How does a small protein grip a surface that mixes oily side chains with charged ones? This site, on a bacterial carboxymuconolactone decarboxylase family protein, set leucines and aromatic rings among acids, amides and exposed loop backbone. A binder had to cover the nonpolar groups without leaving polar ones cut off from water and short of partners.

The target sequence: MGSAYKPFSEAELERGRAMFLRIFGPDYGAELCEQLDQNDFNRQLMTRIAPEVWDQEVVDLKTMILCAIGIVTAARHDVGYFVRAGIHHGITREEMEAVIMLAGLEAGFPSAGEARRRLDEAYAAHQIMLDRLESDP

The starting design, a 74-residue minibinder: MSVSFMSALSGDGFEWFKSVFSDYLLDEYGLEPSDEQLDEIADEFLGYSENNPELSFADVMSKFLKPVAERLRQ

This is the structural model for those sequences.
């Protein structure tokens, strides 16, 4: 028996989805939302927890994405998600590398090395997505 | 060991919640519940959270985990 609570409303799901599409773009963001829309724990993250942090205008979105790249680099998690967001918002490779190197200085250069590999992979994945969108008009 | 929020995108939101609760219970209460106990705590939290939609996640978590911690000490 699963949780004894009400299902998420369509409005709640749509607000979470809209936020992910705004951060990651309509194509990659939709892919991420589909991955999240697999169980109620993931839906809680998408509809409530992530919006609580990201749905704000005190810090502009590009700056938030660069902060996220630095934090994730320092924590040695996969930075690729936020590199993809950065590409969508026109953040340059050089800008993202500068933040990665800052994280390396503060948290250890092996973290920066890992993040640079993930950066390369994210650019490759983004190009694969663009190629698919062009061949499937 | 903390789990990145974005790692949960691999479909493992359940494990993200368990990690967050494990860290909180250790840091705030000095408690180390078993993996089975964390499974039960995470399932229980989902219902609590939906029944308290007006609370921030930080407030929901602290209010939820206080009685859980009291229960675990018994």
């Amino acid at each position: 028996m699963g949780s004894a609570y009400k299902p998420f409303s369509e409005a709640e799901l749509e607000r979470g989805r809209a936020m992910f599409l705004r951060i990651f773009g309509p194509d990659y963001g939709a892919e991420l939302c589909e991955q999240l829309d697999q169980n109620d724990f993931n839906r809680q993250l998408m509809t409530r927890i992530a919006p609580e942090v990201w749905d704000q205008e005190v810090v502009d979105l590009k700056t938030m994405i660069l902060c996220a790249i630095g934090i994730v680099t320092a924590a040695r998690h996969d930075v690729g998600y936020f590199v993809r967001a950065g590409i969508h918002h026109g953040i340059t490779r050089e800008e993202m590398e500068a933040v990665i190197m800052l994280a390396g200085l503060e948290a250890g250069f092996p973290s920066a090395g890992e993040a640079r590999r993930r950066l390369d992979e994210a650019y490759a994945a983004h190009q694969i997505m663009l190629d698919r969108l062009e061949s499937d008009p | 060991m903390s789990v990145s929020f974005m790692s949960a995108l691999s479909g493992d939101g359940f494990e993200w919640f368990k990690s967050v609760f494990s860290d909180y219970l250790l840091d705030e209460y000095g408690l180390e519940p078993s993996d089975e106990q964390l499974d039960e705590i995470a399932d229980e939290f989902l219902g609590y959270s939906e029944n308290n939609p007006e609370l921030s996640f930080a407030d929901v978590m602290s209010k939820f985990l206080k009685p859980v911690a009291e229960r675990l000490r018994q």

Each trial made one substitution in the current lead, the best design up to that point. All structures and outcomes came from computation, not experiment.

## Trial 1: G13L

G13L, in the binder's second helix, was predicted to weaken binding greatly. Gly13 had made a backbone hydrogen bond to the target's Asn42, and with leucine the model found no reliable binding arrangement. So close an approach probably left no room for a large side chain.

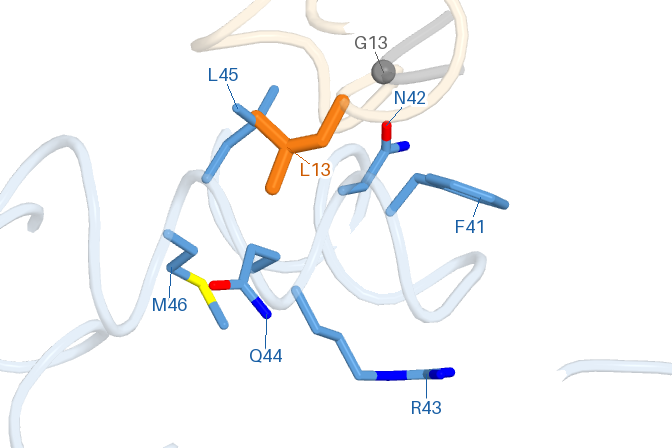
G13L laid onto the earlier design's pose near target Phe41, Asn42 and Leu45, with the old side chain gray, the new one orange and target residues blue. Only one of the repeated predictions is pictured each time, with dashes for its possible hydrogen bonds; the description keeps to bonds found in a majority of the models.

## Trial 2: F14K

F14K, one position along, scored above the starting design and became the current lead. Lysine lay against the target's Phe41 just as phenylalanine had, so the contacts did not explain the gain. Its hydrocarbon stem may have covered the ring while its charged tip faced water.

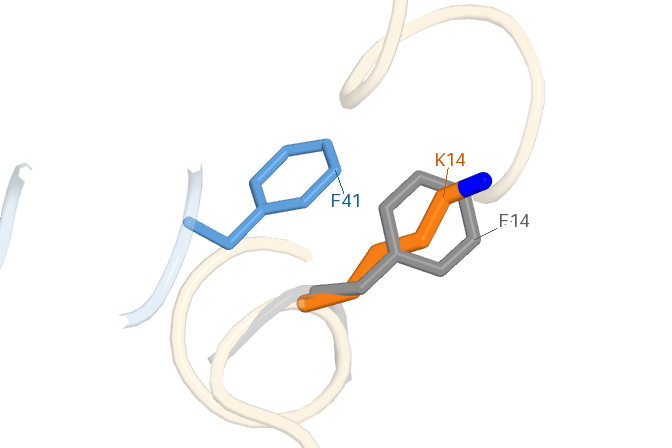
F14K beside the target's Phe41.

## Trial 3: S4G

S4G, in the binder's opening loop, left predicted binding about the same and was not kept. Serine's packing against target His77 gave way to a backbone hydrogen bond with that residue, and binder Ser10 gained a hydrogen bond to target Tyr81. The serine side chain appeared dispensable.

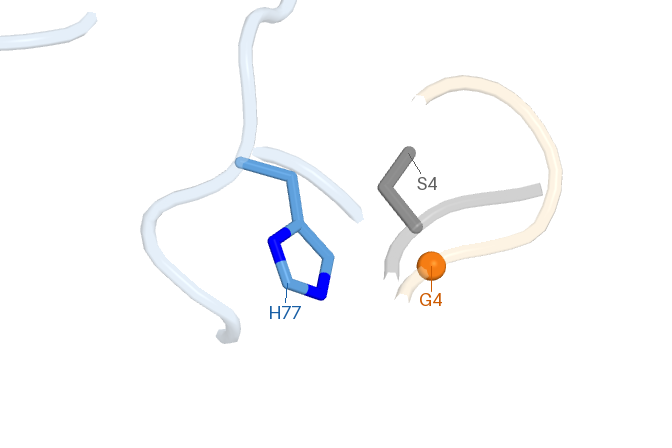
S4G beside the target's His77.

## Trial 4: L46Y

With L46Y, in the third helix, predicted binding was weaker. Tyrosine kept leucine's contacts with target Asp40, Phe41 and Gln44 and added Tyr5. New hydrogen bonds formed elsewhere to target Asn39 and Asn42, but binder Ala42 lost touch with Phe41. The larger ring may have shifted the fit unfavorably despite the added contacts.

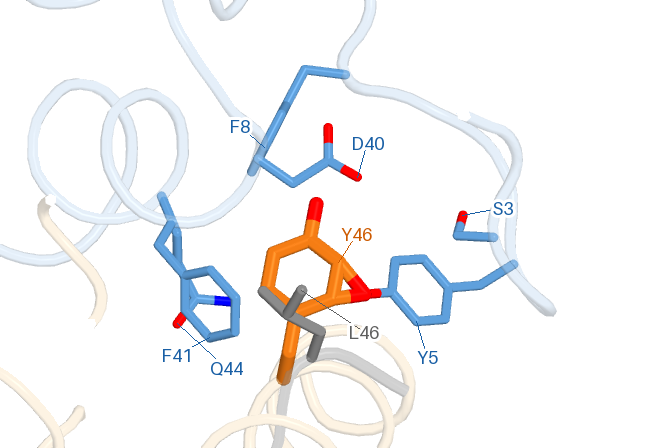
L46Y among target Tyr5, Asp40, Phe41 and Gln44.

## Trial 5: W16V

W16V, in the second helix, scored level with the current lead and was set aside. Tryptophan had rested on target Leu45 and Ile49, whereas valine made no lasting contact. Binder Phe5 also parted from target Ala50, and binder Phe17 from Leu45. The contacts left unexplained why these losses cost so little.

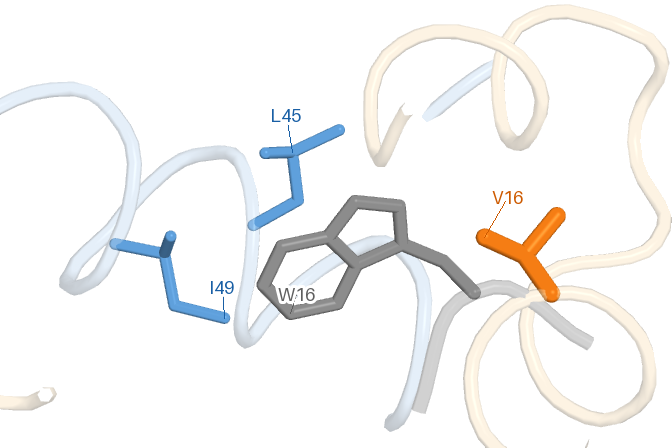
W16V with target Leu45 and Ile49.

## Trial 6: F17S

F17S made the design far less likely to bind, by the model. From the second helix, Phe17 had spanned target Phe41, Gln44, Leu45 and Ile49, and the serine variant could not be placed with confidence. A small hydroxyl side chain was presumably poor cover for this largely nonpolar patch.

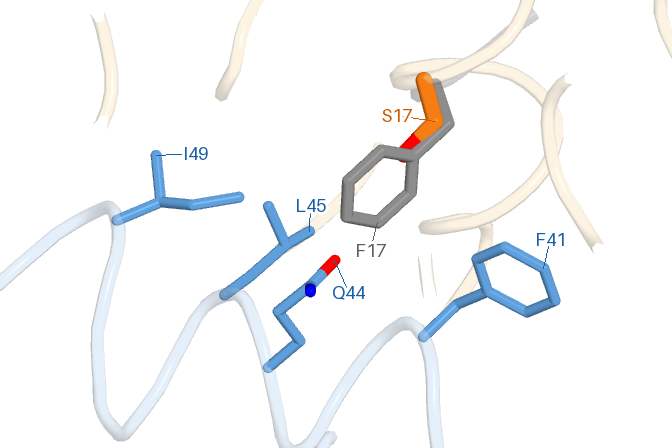
F17S with target Phe41, Gln44, Leu45 and Ile49.

## Trial 7: W16Q

W16Q scored below the current lead. Like valine, glutamine lost hold of target Leu45 and Ile49, with the same accompanying losses at binder Phe5 and Phe17. Since valine had been tolerated, the penalty may have come from putting a polar amide beside a hydrophobic patch.

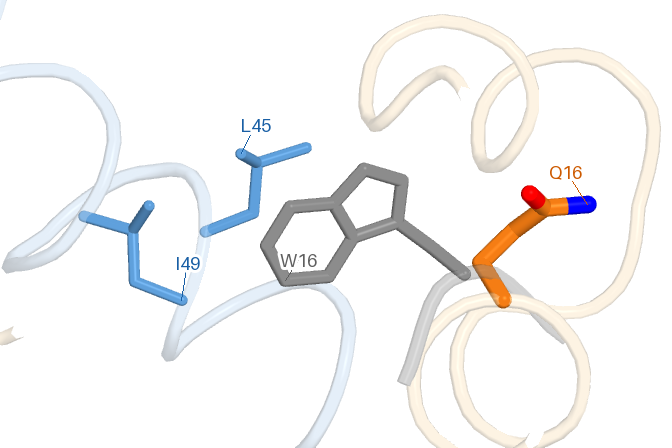
W16Q with target Leu45 and Ile49.

## Trial 8: M6F

Predicted binding held steady with M6F, in the first helix, so methionine stayed. Both side chains met target Phe24, Tyr81 and Phe82, and the ring also reached Phe20. This aromatic pocket seemed to accept a flexible thioether and a rigid ring about equally.

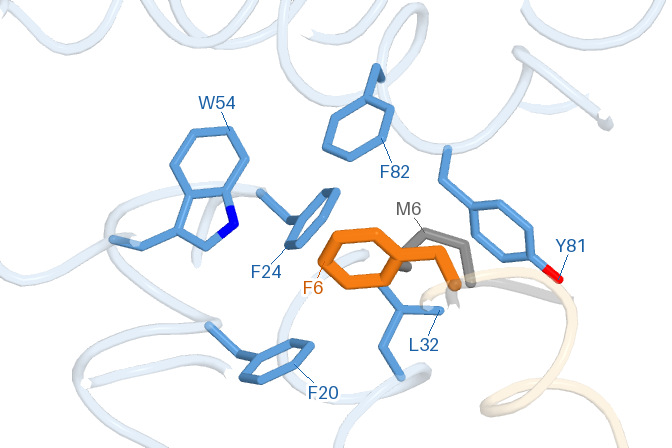
M6F among target Phe20, Phe24, Tyr81 and Phe82.

## Trial 9: D43N

D43N, in the third helix, made no appreciable difference to predicted binding and was dropped. Aspartate had leaned on target Met1, while asparagine only grazed target Phe41, and binder Asp12 gained a hydrogen bond to target Asn39. The negative charge at position 43 apparently mattered little.

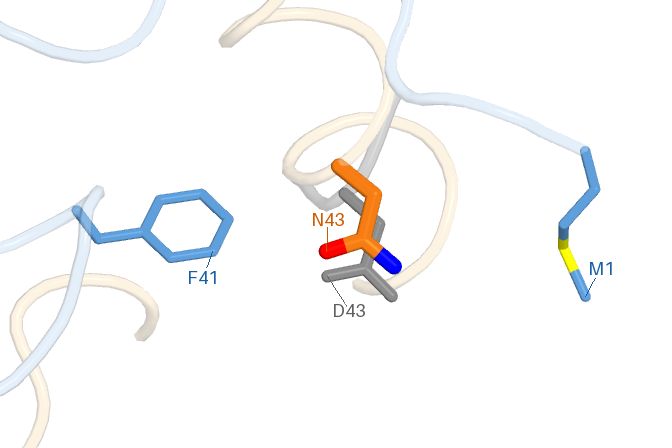
D43N with target Met1 and Phe41.

## Trial 10: F17W

F17W scored about even with the current lead and did not replace it. Tryptophan kept the packing against target Gln44, Leu45 and Ile49 and hydrogen-bonded to Gln44, but left Phe41. Elsewhere the binder gained contacts with target Phe20, Asn42 and Gln44, while losing backbone hydrogen bonds to target Arg48 and the contact between its own Phe57 and target Ile49. Gains and losses plausibly cancelled.

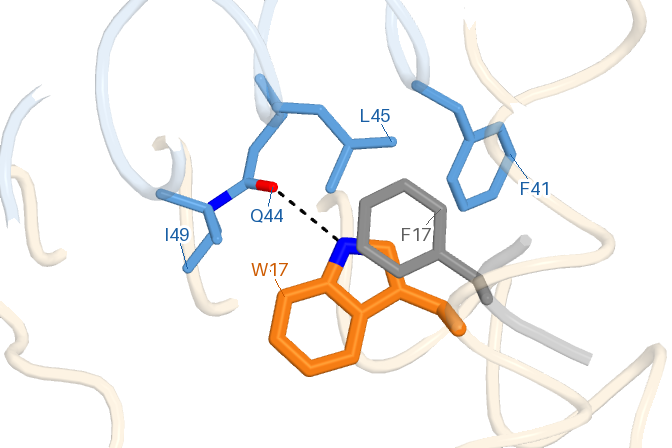
F17W with target Phe41, Gln44, Leu45 and Ile49.

## Trial 11: F17L

F17L was predicted to weaken binding. Leucine reached only target Phe41, giving up Gln44, Leu45 and Ile49. Taken with serine and tryptophan, this suggested that hydrophobicity helped, but spanning the patch took the breadth of an aromatic ring.

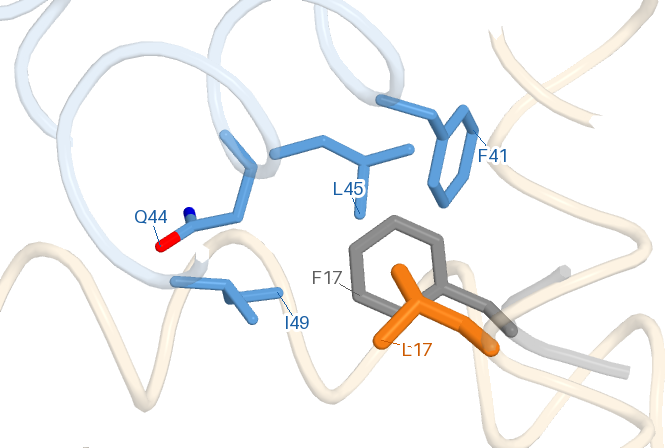
F17L with target Phe41, Gln44, Leu45 and Ile49.

## Trial 12: L9F

L9F, in the first helix, left the design about as likely to bind, by the model, and was not adopted. Leucine had touched target Phe20, Leu36 and Leu45. Phenylalanine kept the first two and traded Leu45 for Leu32 and Tyr81, while binder Pro53 gained a backbone hydrogen bond to target Arg48. One set of nonpolar partners seemed as good as the other.

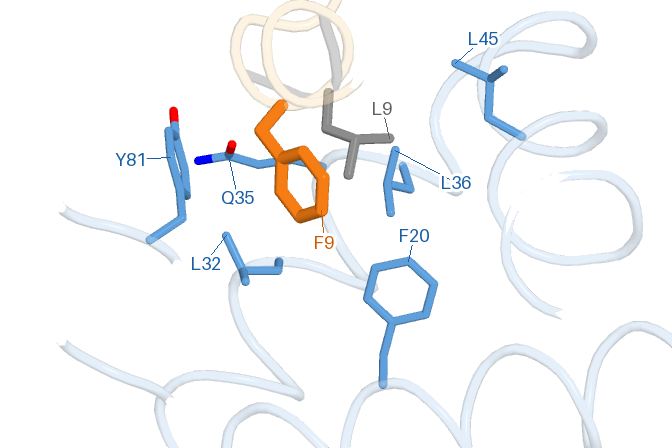
L9F among target Phe20, Leu32, Leu36, Leu45 and Tyr81.

## Trial 13: S4L

S4L brought no real change in predicted binding, and serine remained. Leucine sat against target His77 as serine had. With glycine also tolerated, this loop position looked indifferent to side-chain size.

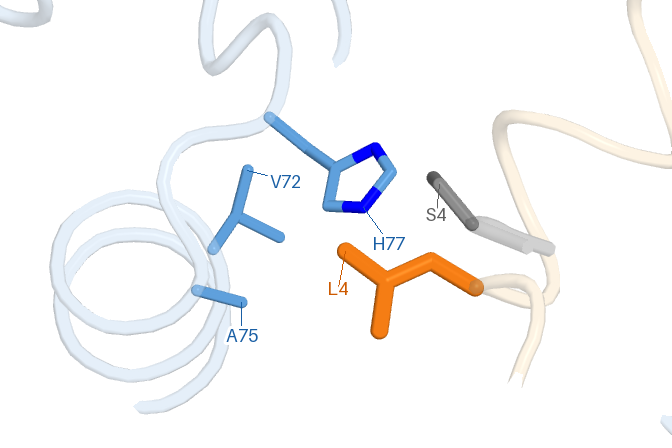
S4L near target Val72, Ala75 and His77.

## Trial 14: G13M

G13M scored far below the current lead. Where glycine had allowed a backbone hydrogen bond to target Asn42, methionine yielded no dependable complex. A flexible, unbranched chain fared as poorly as leucine, supporting the inference that space was the constraint.

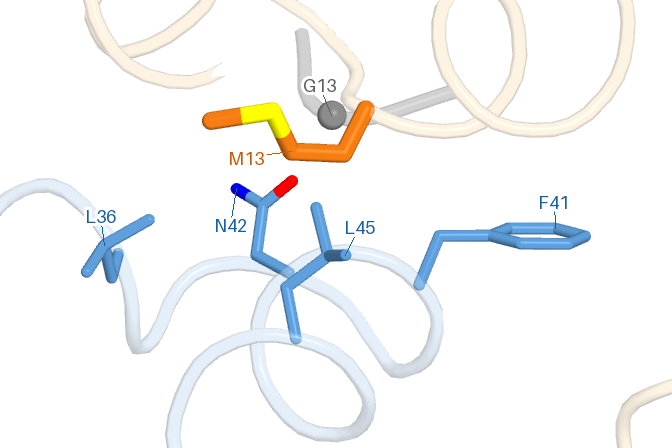
G13M near target Leu36, Phe41, Asn42 and Leu45.

## Trial 15: A8N

Predicted binding was weaker with A8N, in the first helix. Alanine had just brushed target Asn42 and Leu45, and asparagine found no consistent partner, although binder Asp12 gained a hydrogen bond to target Asn39. These small shifts explained little, but asparagine's lower helix propensity may have contributed.

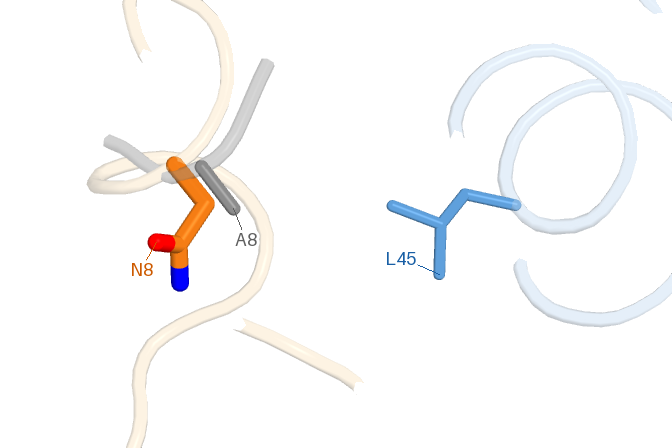
A8N near the target's Leu45.

## Trial 16: S10M

S10M, also in the first helix, was predicted to strengthen binding greatly, and it joined F14K in the current lead. Serine had only skimmed target Gln35 and Tyr81, whereas methionine settled against both and reached Leu32. Binder Leu9 exchanged target Leu36 for Gln35 and Met46, and binder Asn52 and Leu55 lost their backbone hydrogen bonds to target Arg48. The long, nonpolar chain probably filled enough empty space to outweigh those losses.

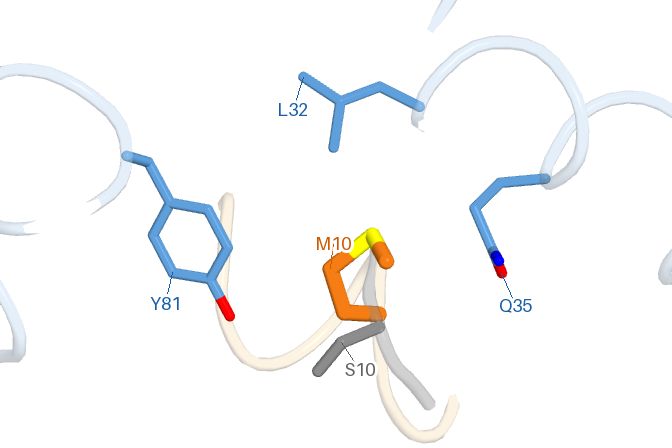
S10M with target Leu32, Gln35 and Tyr81.

## Trial 17: E50R

E50R, in the third helix, scored far above the current lead and was carried forward. Glutamate had touched target Pro7 while sitting near the like charge of target Asp40. Arginine lay against the target's Tyr5 and Phe8, hydrogen-bonded to the backbone of its Lys6 and Pro7, and formed a salt bridge with its Glu12.

Binder Asn51 also gained a hydrogen bond to the backbone of target Ala4, and binder Asn52 and Leu55 recovered theirs to target Arg48. Reversing the charge likely turned repulsion into attraction, with arginine's reach and hydrogen-bond donors suiting the target's N-terminal loop.

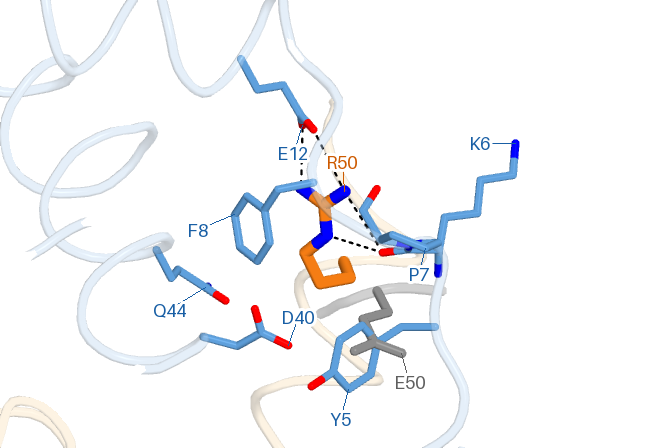
E50R with target Tyr5, Lys6, Pro7, Phe8, Glu12 and Asp40.

## Trial 18: S2E

With S2E, in the opening loop, predicted binding was essentially unchanged, and the current lead stood. Serine's backbone and side-chain hydrogen bonds to target His77 dwindled to a glancing contact. Near the chain's end, such bonds may have offered little advantage over bonds to water.

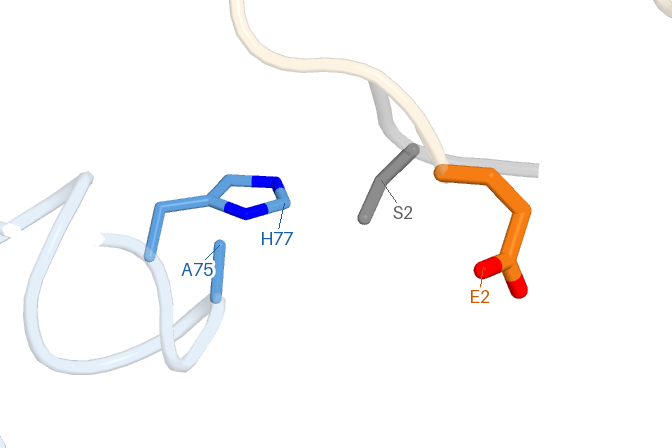
S2E near target Ala75 and His77.

## Trial 19: M10G

M10G made predicted binding much weaker. Glycine lost target Leu32 and Gln35 and scarcely reached Tyr81. Binder Met6 lost target Phe20, and binder Leu9 regained target Leu36 but gave up Gln35 and its backbone hydrogen bond to Asn42. Methionine thus seemed both to fill space and to position its neighbors.

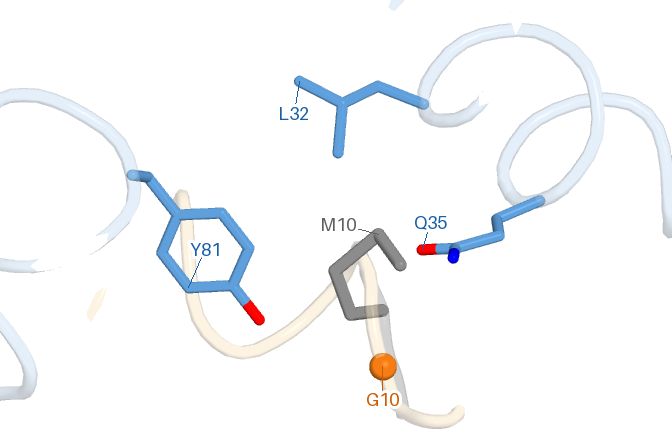
M10G with target Leu32, Gln35 and Tyr81.

## The final design and what the target wanted

The best design overall carried F14K, S10M and E50R. It scored far above the start, and its interface was predicted with confidence.

The final sequence: MSVSFMSALMGDGKEWFKSVFSDYLLDEYGLEPSDEQLDEIADEFLGYSRNNPELSFADVMSKFLKPVAERLRQ

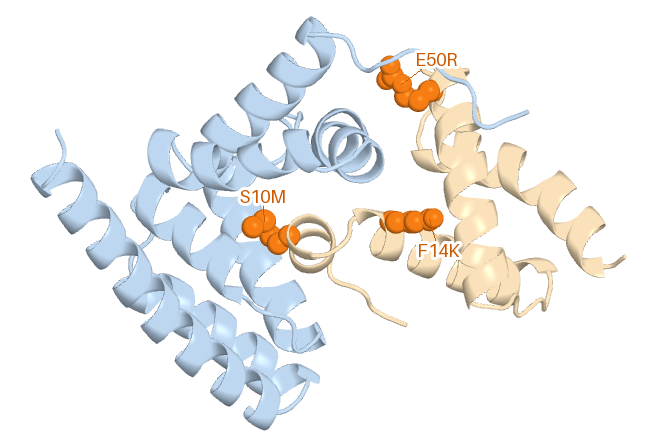
The whole final complex, with the target pale blue, the binder pale orange and side chains that differ from the start as orange spheres.

The predictions favored a hydrophobic center. On the binder's first helix, that meant sizeable nonpolar residues at positions 6 and 9, where phenylalanine was also accepted, and methionine at 10 to reach target Leu32, Gln35 and Tyr81. On the second, it meant glycine at 13 beside target Asn42 and a broad aromatic ring at 17 across target Gln44, Leu45 and Ile49. Around this center, the model preferred lysine to phenylalanine at binder position 14, and arginine at 50 to engage the target's N-terminal loop and Glu12. Binder positions 2, 4 and 43 tolerated the substitutions tried.

The same predictions argued against bulk at binder position 13, small residues at 10, serine or leucine at 17, and an acid at 50. Polar amides at 8 and 16 and tyrosine at 46 were also disfavored.